Shaping a minibinder against a PTS EIIA domain

The target is a PTS EIIA type-2 domain-containing protein from Phycisphaerae.

Target sequence: MNLTDLIQEKTIRAPLEATDKQGAISELVDLLSDEGCITNCEIIKQAVWERELQRTTGIGEGLAIPHGRCDELDSMVMAMGRPSTPIDFASPDKRPVELIILLVSPTDNTSDHIQALGRISRLMVDRSFRESAYATENANDLFALFQNALAETTA

Starting binder sequence: LSKKQKEELFMYKIYAQFLDDDEFWKEYEKLAKLVENGTEEEIEKQMSKISDLLKKIIKKYENQ

Predicted complex (target, then binder):
Amino acid sequence: MNLTDLIQEKTIRAPLEATDKQGAISELVDLLSDEGCITNCEIIKQAVWERELQRTTGIGEGLAIPHGRCDELDSMVMAMGRPSTPIDFASPDKRPVELIILLVSPTDNTSDHIQALGRISRLMVDRSFRESAYATENANDLFALFQNALAETTA
Amino acid sequence: LSKKQKEELFMYKIYAQFLDDDEFWKEYEKLAKLVENGTEEEIEKQMSKISDLLKKIIKKYENQ
């Protein structure tokens, strides 16, 4: 799985306009649609939201990774958002979310989904990296932070 | 918890949310409870069990 190809500046929004969980998920799916990454916006919103209703995708430590599977996708897509004010995802540690990473995968491609989670988790376990991500104020800075970190782990 | 254990716990939280694996979720829940009220020996034993389980799950999907 090549996370470098998944993360694109055009699918990062910082700050998000939304102020709650459902709005943030909707805004990120809309961003993917607006940038031509998906064609089935409403189906994908439904898939991600239905998964979120099963149990929160708030991880803790300020991170949420809403996700879904969709038959209508040819390949995995990703969007990232930094809310202007931390959003309540009902995370286990009760910390509101400062970074949202949205992942949508084809239903039959679990391997790419798992690999993306593995790469994301290796970056986000680092407190210093999380704090740097949460301090970003625009899409360009967040994009550069992730790209630099991925280049270091690849090298 | 040590720094390494905190990082592993964070990683397991991510996998527990996204793998859709009932066995992994149940073992993660046990670990989460032990972190609050268990001994260090109990925590290390459960973390080893979850690590082995995660490796099996990842290998399963690599063979598809």

All structures and outcomes described here are predictions from a structural model, and none has been verified by experiment.

The starting binder is our first template, the best design so far and the one each step is compared with. Will it bind worse with K to G at position 13, L to A at position 19 and D to G at position 20? No, predicted binding is about equal, so the template stays. Shortening the binder's L19 removes its contact with the target's I114, but binder F18 picks up I114 and T110 while leaving I65, and binder Y15 reaches the target's G118. These shifts may offset one another. Positions 13 and 20 have little contact to lose.

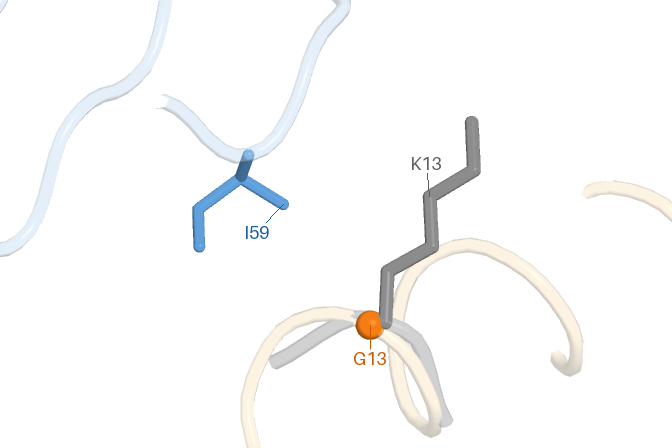
K to G at binder position 13 beside the target's I59, with the old side chain gray, the new one orange and target residues blue. Here and below, any dashes link polar atoms that lie close in one sampled model; some don't hold up in repeat predictions, and the text doesn't count them.

Is the binder improved by I to V at position 14, F to L at position 18 and D to E at position 20? It appears not; the prediction hardly changes. In the first helix, V14 keeps the target's I59 and S121 but no longer reaches I65 or L117, and binder F10 loses the target's L63. L18 keeps the partners of the ring it replaces, while E20, in the following loop, forms a salt bridge with the target's R51. The new charge pair may make up for the thinner packing.

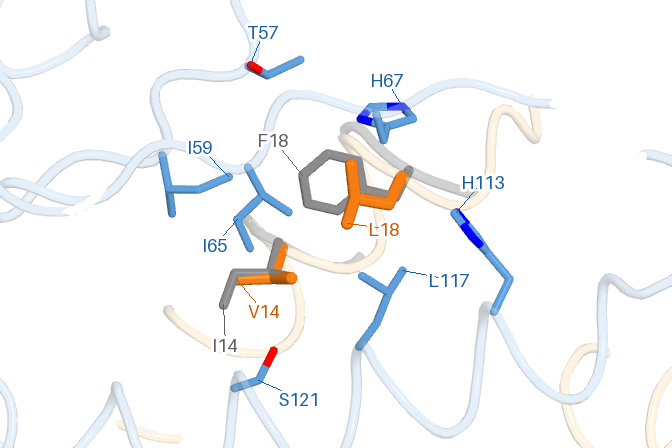
F to L at position 18 and I to V at position 14, near the target's I59, I65, H67 and L117.

Does a variant with E to Q at position 7, I to R at position 14 and L to M at position 19 bind more tightly than the template? No, it is predicted to bind far less tightly. The model finds no reliable placement for it, so there are no new contacts to read. The likeliest cause is the long, charged arginine where I14 nestles among the target's I59, I65, L117 and S121, though the three mutations cannot be separated.

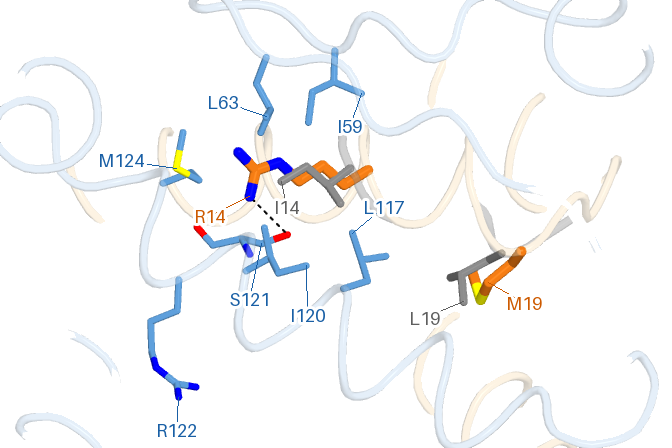
I to R at position 14 and L to M at position 19, with target residues including I59, L117 and S121.

Is Q to F at position 17 going to weaken binding? No, the model rates it about the same. The backbone at this position still hydrogen bonds to the target's R51, and the ring adds contacts with T56, T57, I59 and P92. Binder D20 also pairs with R51. The contacts do not explain why these additions bring no benefit, and Q17 stays.

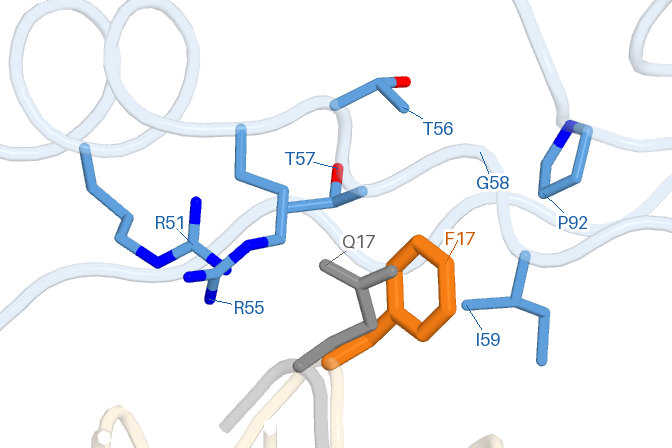
Q to F at position 17, beside the target's R51, T56, T57, I59 and P92.

Does F to H at position 18 improve the binder? It appears so; predicted binding is stronger, and this becomes the template. Like phenylalanine, histidine lies against the target's I65, H67 and L117. Its ring nitrogens also allow hydrogen bonds to the backbone of I65 and to H113. This pocket mixes greasy and polar groups, and a ring that serves both probably suits it better than a purely nonpolar one.

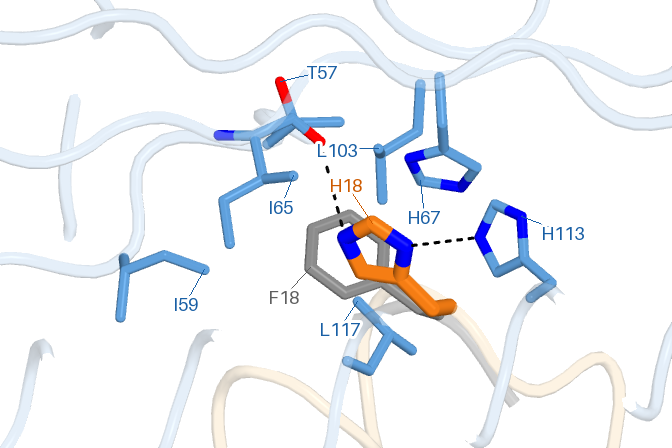
F to H at position 18, among the target's I65, H67, H113 and L117.

Does Q to E at position 17 give tighter binding than the new template? No, binding is expected to be just as tight. In this template, Q17 hydrogen bonds to the backbone of the target's T56 and G58 and touches T57. Glutamate gives up those contacts for salt bridges with the target's R51 and R55, and binder K13 gains the target's P92. One set of polar interactions seems to replace another of similar worth, so the mutation is dropped.

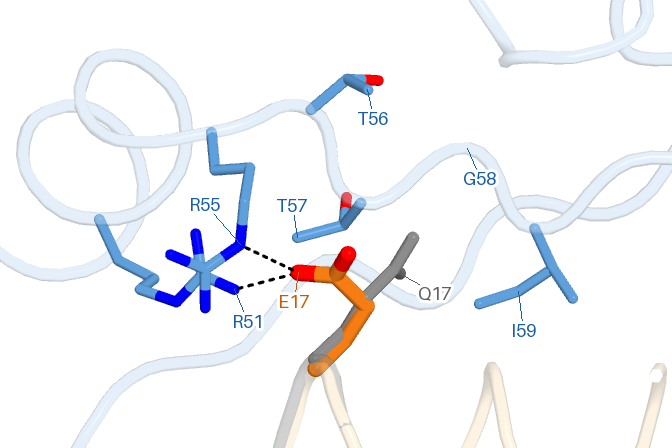
Q to E at position 17, near the target's R51, R55, T56 and G58.

Will K to D at position 13 make binding worse? Yes, it is predicted to be worse. Lysine's long side chain rests on the target's I59, which the short aspartate only grazes, and a new contact between binder Q17 and I59 does not compensate. Lost reach may be just part of the reason, since glycine was tolerated here among other mutations. A negative charge near the target's backbone carbonyls could also be unfavorable.

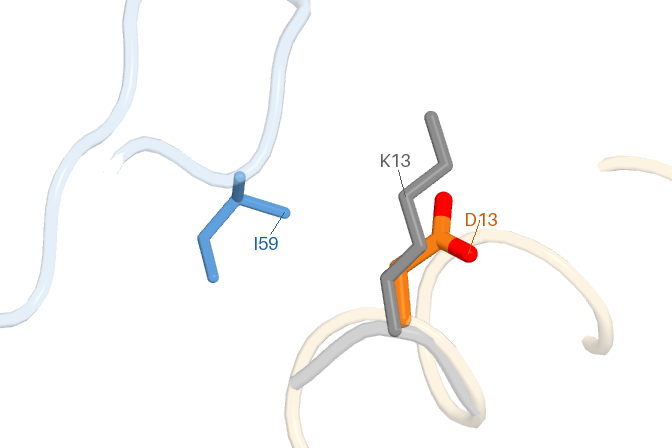
K to D at position 13, next to the target's I59.

Is the binder improved by E to Y at position 7? It appears not; modelled binding worsens. E7, early in the first helix, touches only the target's V125, whereas tyrosine also covers S121 and R122. Elsewhere, binder Y15 gains contact with the target's I114 and binder F10 loses the target's E61. The bulky ring may nudge the helix out of its best position, although the contacts give no clear cause.

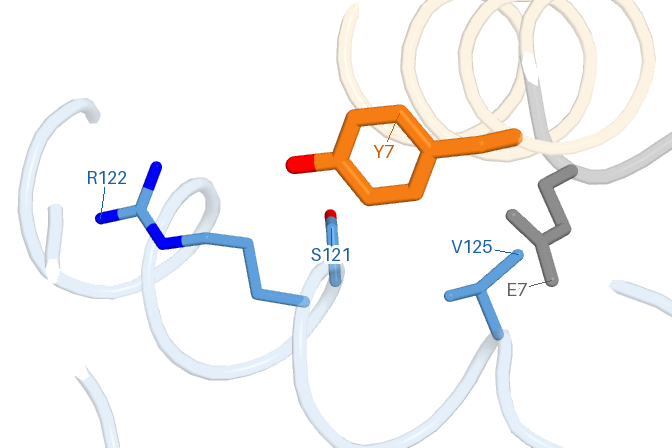
E to Y at position 7, by the target's S121, R122 and V125.

Does the variant with F to H at position 10 bind more tightly than the template? No, far less tightly, according to the model. F10 spreads over the target's I59, E61, L63, M124 and V125, and histidine keeps only I59 and V125. The same swap helped at position 18, where it found hydrogen bond partners. Here it finds none, and the smaller, more polar ring probably leaves a largely hydrophobic pocket poorly filled.

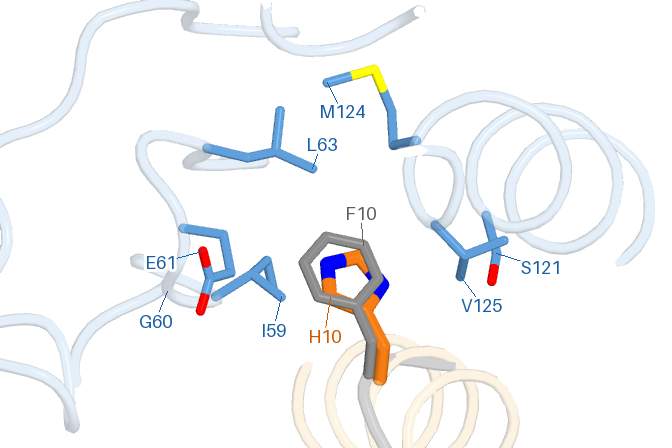
F to H at position 10, facing the target's I59, E61, L63, M124 and V125.

Is E to T at position 62 going to hurt binding? No, the two designs are predicted to bind about equally. This residue lies near the end of the binder's third helix, and either side chain merely brushes the target's S111. With so little contact, its size and charge seem to matter little.

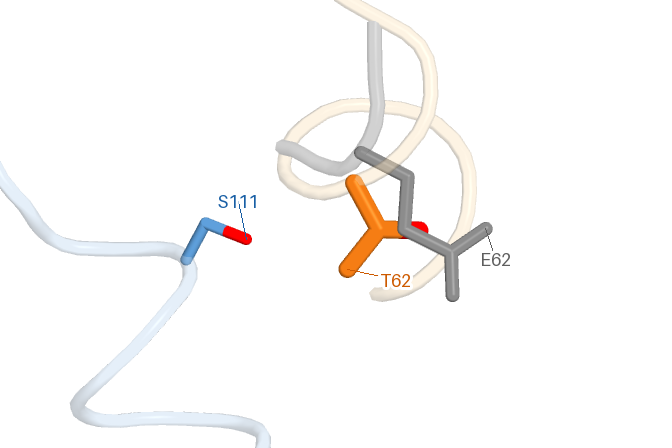
E to T at position 62, near the target's S111.

Does A to Q at position 16 make a better binder? It appears not; predicted binding is essentially unchanged. Alanine only skims the target's R55, and the longer glutamine finds no lasting partner. Although it belongs to the helix that makes most of the contacts, this position probably faces mainly solvent.

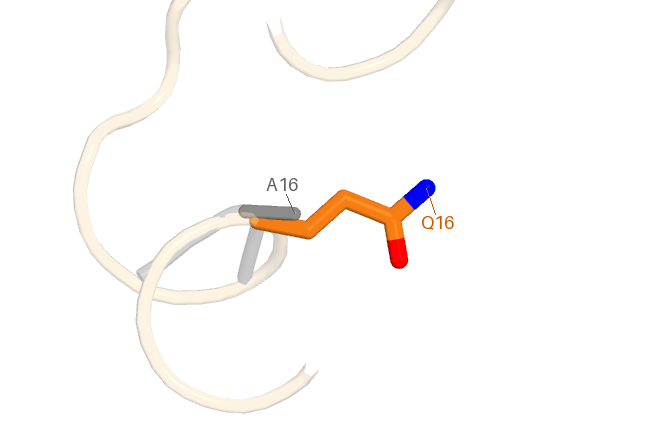
A to Q at position 16, with no target residue close enough to be drawn.

Do F to R at position 10, Q to T at position 17 and Y to N at position 61 tighten binding? No, it is predicted to be much weaker. R10 forms a salt bridge with the target's E61 and hydrogen bonds to the backbone of G60 and M124, but it stops packing on I59, L63 and M124 and brings its positive charge close to R130. T17 trades glutamine's side-chain hydrogen bonds for contact with the target's I59, and N61 keeps the target's T110 and I114. Binder H18 also loses its bond to the target's H113. Given the histidine result, position 10 is the leading suspect, though it is not isolated here.

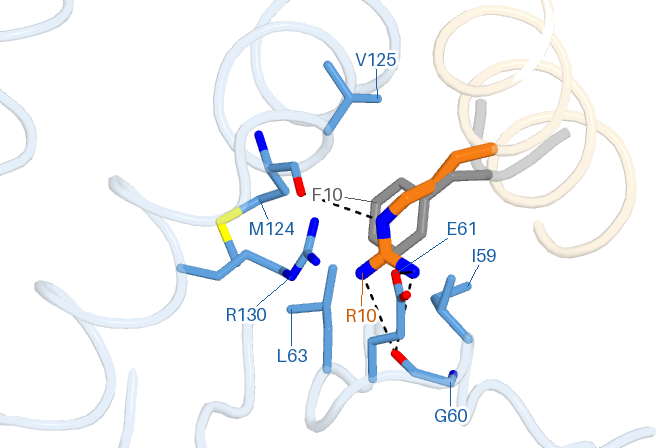
F to R at position 10, near the target's G60, E61, M124 and R130.

Will the variant with I to M at position 58 bind worse? Yes, the model expects weaker binding. From the third helix, methionine settles against the target's I114, which isoleucine hardly reaches. That added contact does not explain the decline; perhaps isoleucine is better at holding the binder's own helices together.

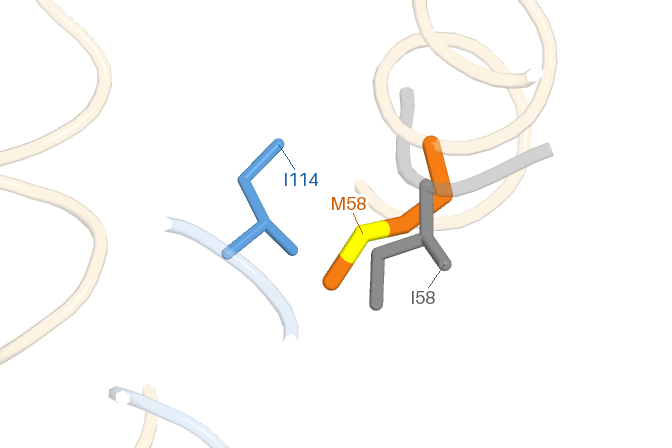
I to M at position 58, beside the target's I114.

Is the binder improved by F to M at position 10, K to R at position 13 and D to E at position 22? It appears so; predicted binding improves, and all three enter the template. M10, flexible and still hydrophobic, keeps all of phenylalanine's partners and also touches the target's R130. R13 stays against the target's I59 and adds a hydrogen bond to its backbone. E22, in the second helix, has no steady target contact in this structure. Positions 10 and 13 offer plausible explanations, but the gain belongs to the three as a group.

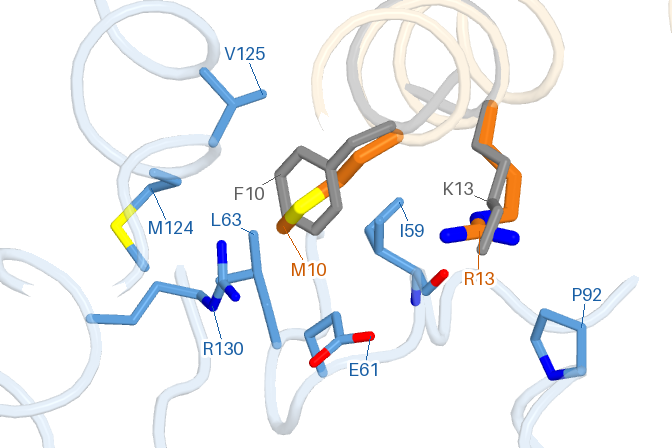
F to M at position 10 and K to R at position 13, with the target's I59, L63, M124, V125 and R130.

Does Y to F at position 15 bind more tightly than this template? No, about as tightly, in the prediction. Both rings lie on the target's L117, and phenylalanine also touches G118. The hydroxyl seems to contribute little, but removing it gains nothing, so Y15 remains.

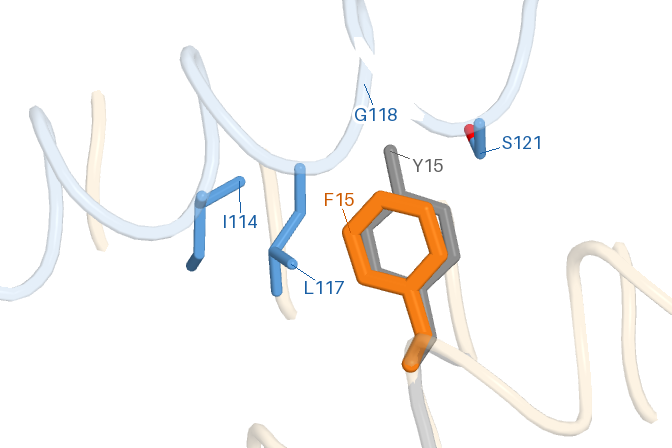
Y to F at position 15, near the target's L117 and G118.

Are E to P at position 7, R to W at position 13 and I to N at position 14 going to weaken binding? Yes, the predicted loss is large, and the model cannot settle on a bound arrangement. Proline may distort the first helix, tryptophan may be unable to replace arginine's bond to the target's I59, and asparagine puts a polar group into a greasy site. Any could contribute, but both variants that make position 14 polar have lost a dependable fit.

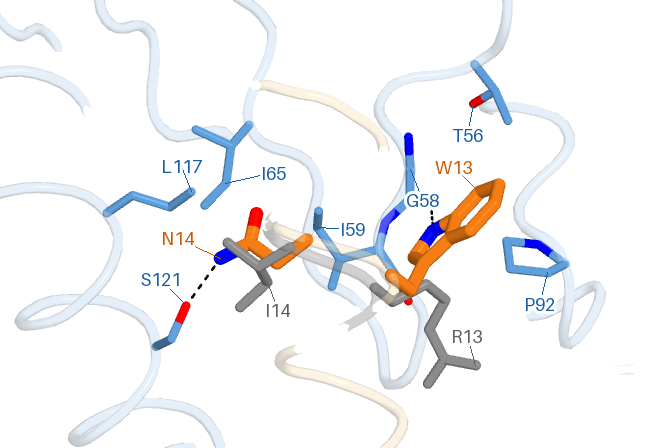
I to N at position 14 and R to W at position 13, near the target's G58, I59, I65 and L117.

Does Q to V at position 17 improve the binder? It appears so; modelled binding is stronger, and V17 joins the template. Valine keeps the backbone hydrogen bond to the target's R51 and the contact with T57, and adds I59. Glutamine's bond to the backbone of the target's G58 goes, but binder R13 now makes one instead. Phenylalanine reached T57 and I59 on an earlier template without a gain, so hydrophobicity alone is unlikely to be the reason. Valine's compact shape may fit better while leaving room for R13.

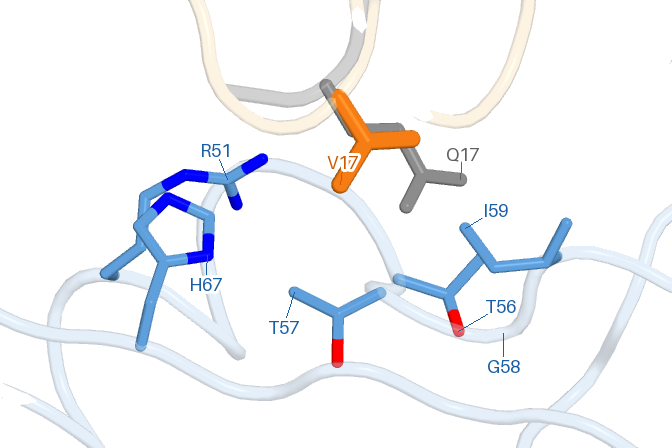
Q to V at position 17, by the target's R51, T57, G58 and I59.

Does a variant with R to N at position 13, H to I at position 18 and W to I at position 25 bind more tightly? No, it is expected to bind far less tightly. N13 holds on to the target's I59 but loses G58 and P92. I18 occupies the same pocket as histidine without its hydrogen bonds to the target's I65, H67 and H113. In the second helix, I25 scarcely reaches the target's R55, where tryptophan packed, and the salt bridge that binder E22 makes with R55 in the current template disappears. These losses probably add up, in unknown shares.

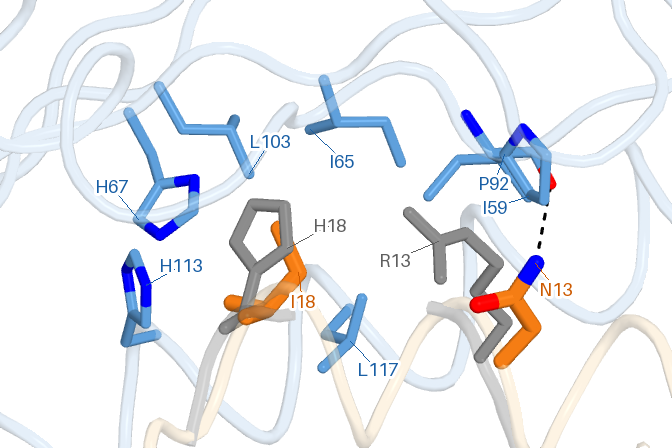
H to I at position 18 and R to N at position 13, with the target's I59, I65, H67, P92 and H113.

Is E to K at position 7 going to make binding worse? No, predicted binding is about equal, and the template stays. Lysine rests on the target's V125 just as glutamate does. Since reversing the charge has so little effect, the contact probably comes from the carbon stretch that both side chains share.

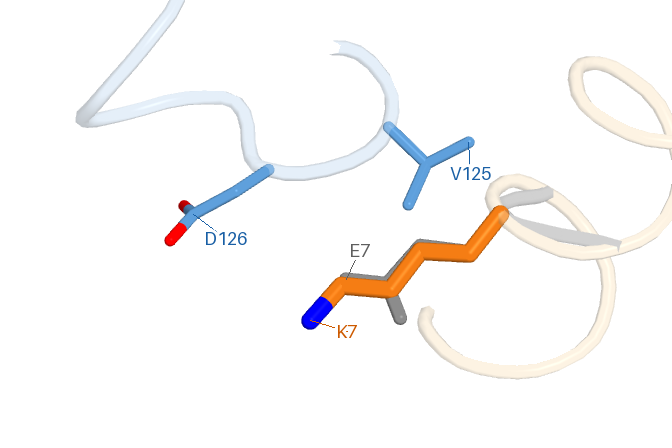
E to K at position 7, near the target's V125 and D126.

The best design overall carries five mutations: F to M at position 10, K to R at position 13, Q to V at position 17, F to H at position 18 and D to E at position 22. It is predicted to bind far better than the starting binder, and the model is confident of its interface.

Final binder sequence: LSKKQKEELMMYRIYAVHLDDEEFWKEYEKLAKLVENGTEEEIEKQMSKISDLLKKIIKKYENQ

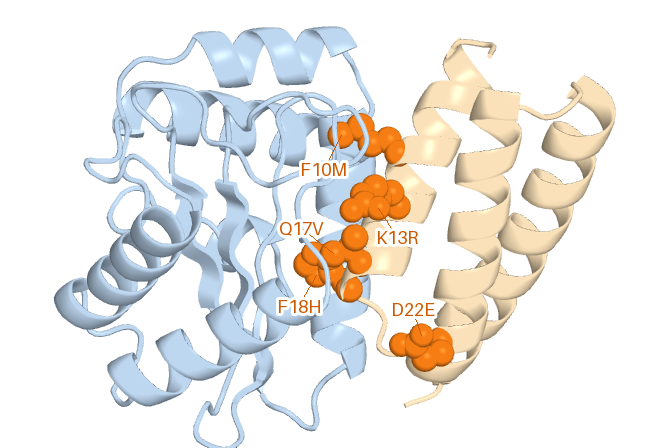
The whole final complex, with the target pale blue, the binder pale orange and the side chains that differ from the start as orange spheres.

For this target, the predictions favor an interface carried by binder positions 10, 13, 14, 17 and 18, along the first helix. Position 10 wants a sizeable hydrophobic side chain, methionine or phenylalanine, against the target's I59, L63, M124 and V125. Position 14 suits isoleucine, packed on the target's I59, I65 and L117, with valine tolerated in one combination. Among the residues tried, the best designs use arginine at 13 to reach the backbone of the target's G58 and I59, a compact valine at 17 against T57 and I59, and histidine at 18 to both pack and hydrogen bond among I65, H67 and H113. Around this core, binder E22 and W25 meet the target's R55, and binder L19 and Y61 cover the target's I114.

The predictions argue against polar or charged side chains at position 10 and probably at 14, and against aspartate at 13, tyrosine at 7 and methionine at 58. They show little to gain from the changes tried at 15, 16 and 62. Extra contacts or salt bridges alone often bring no predicted benefit; the favored designs keep the hydrophobic sites filled and add hydrogen bonds where the target offers partners.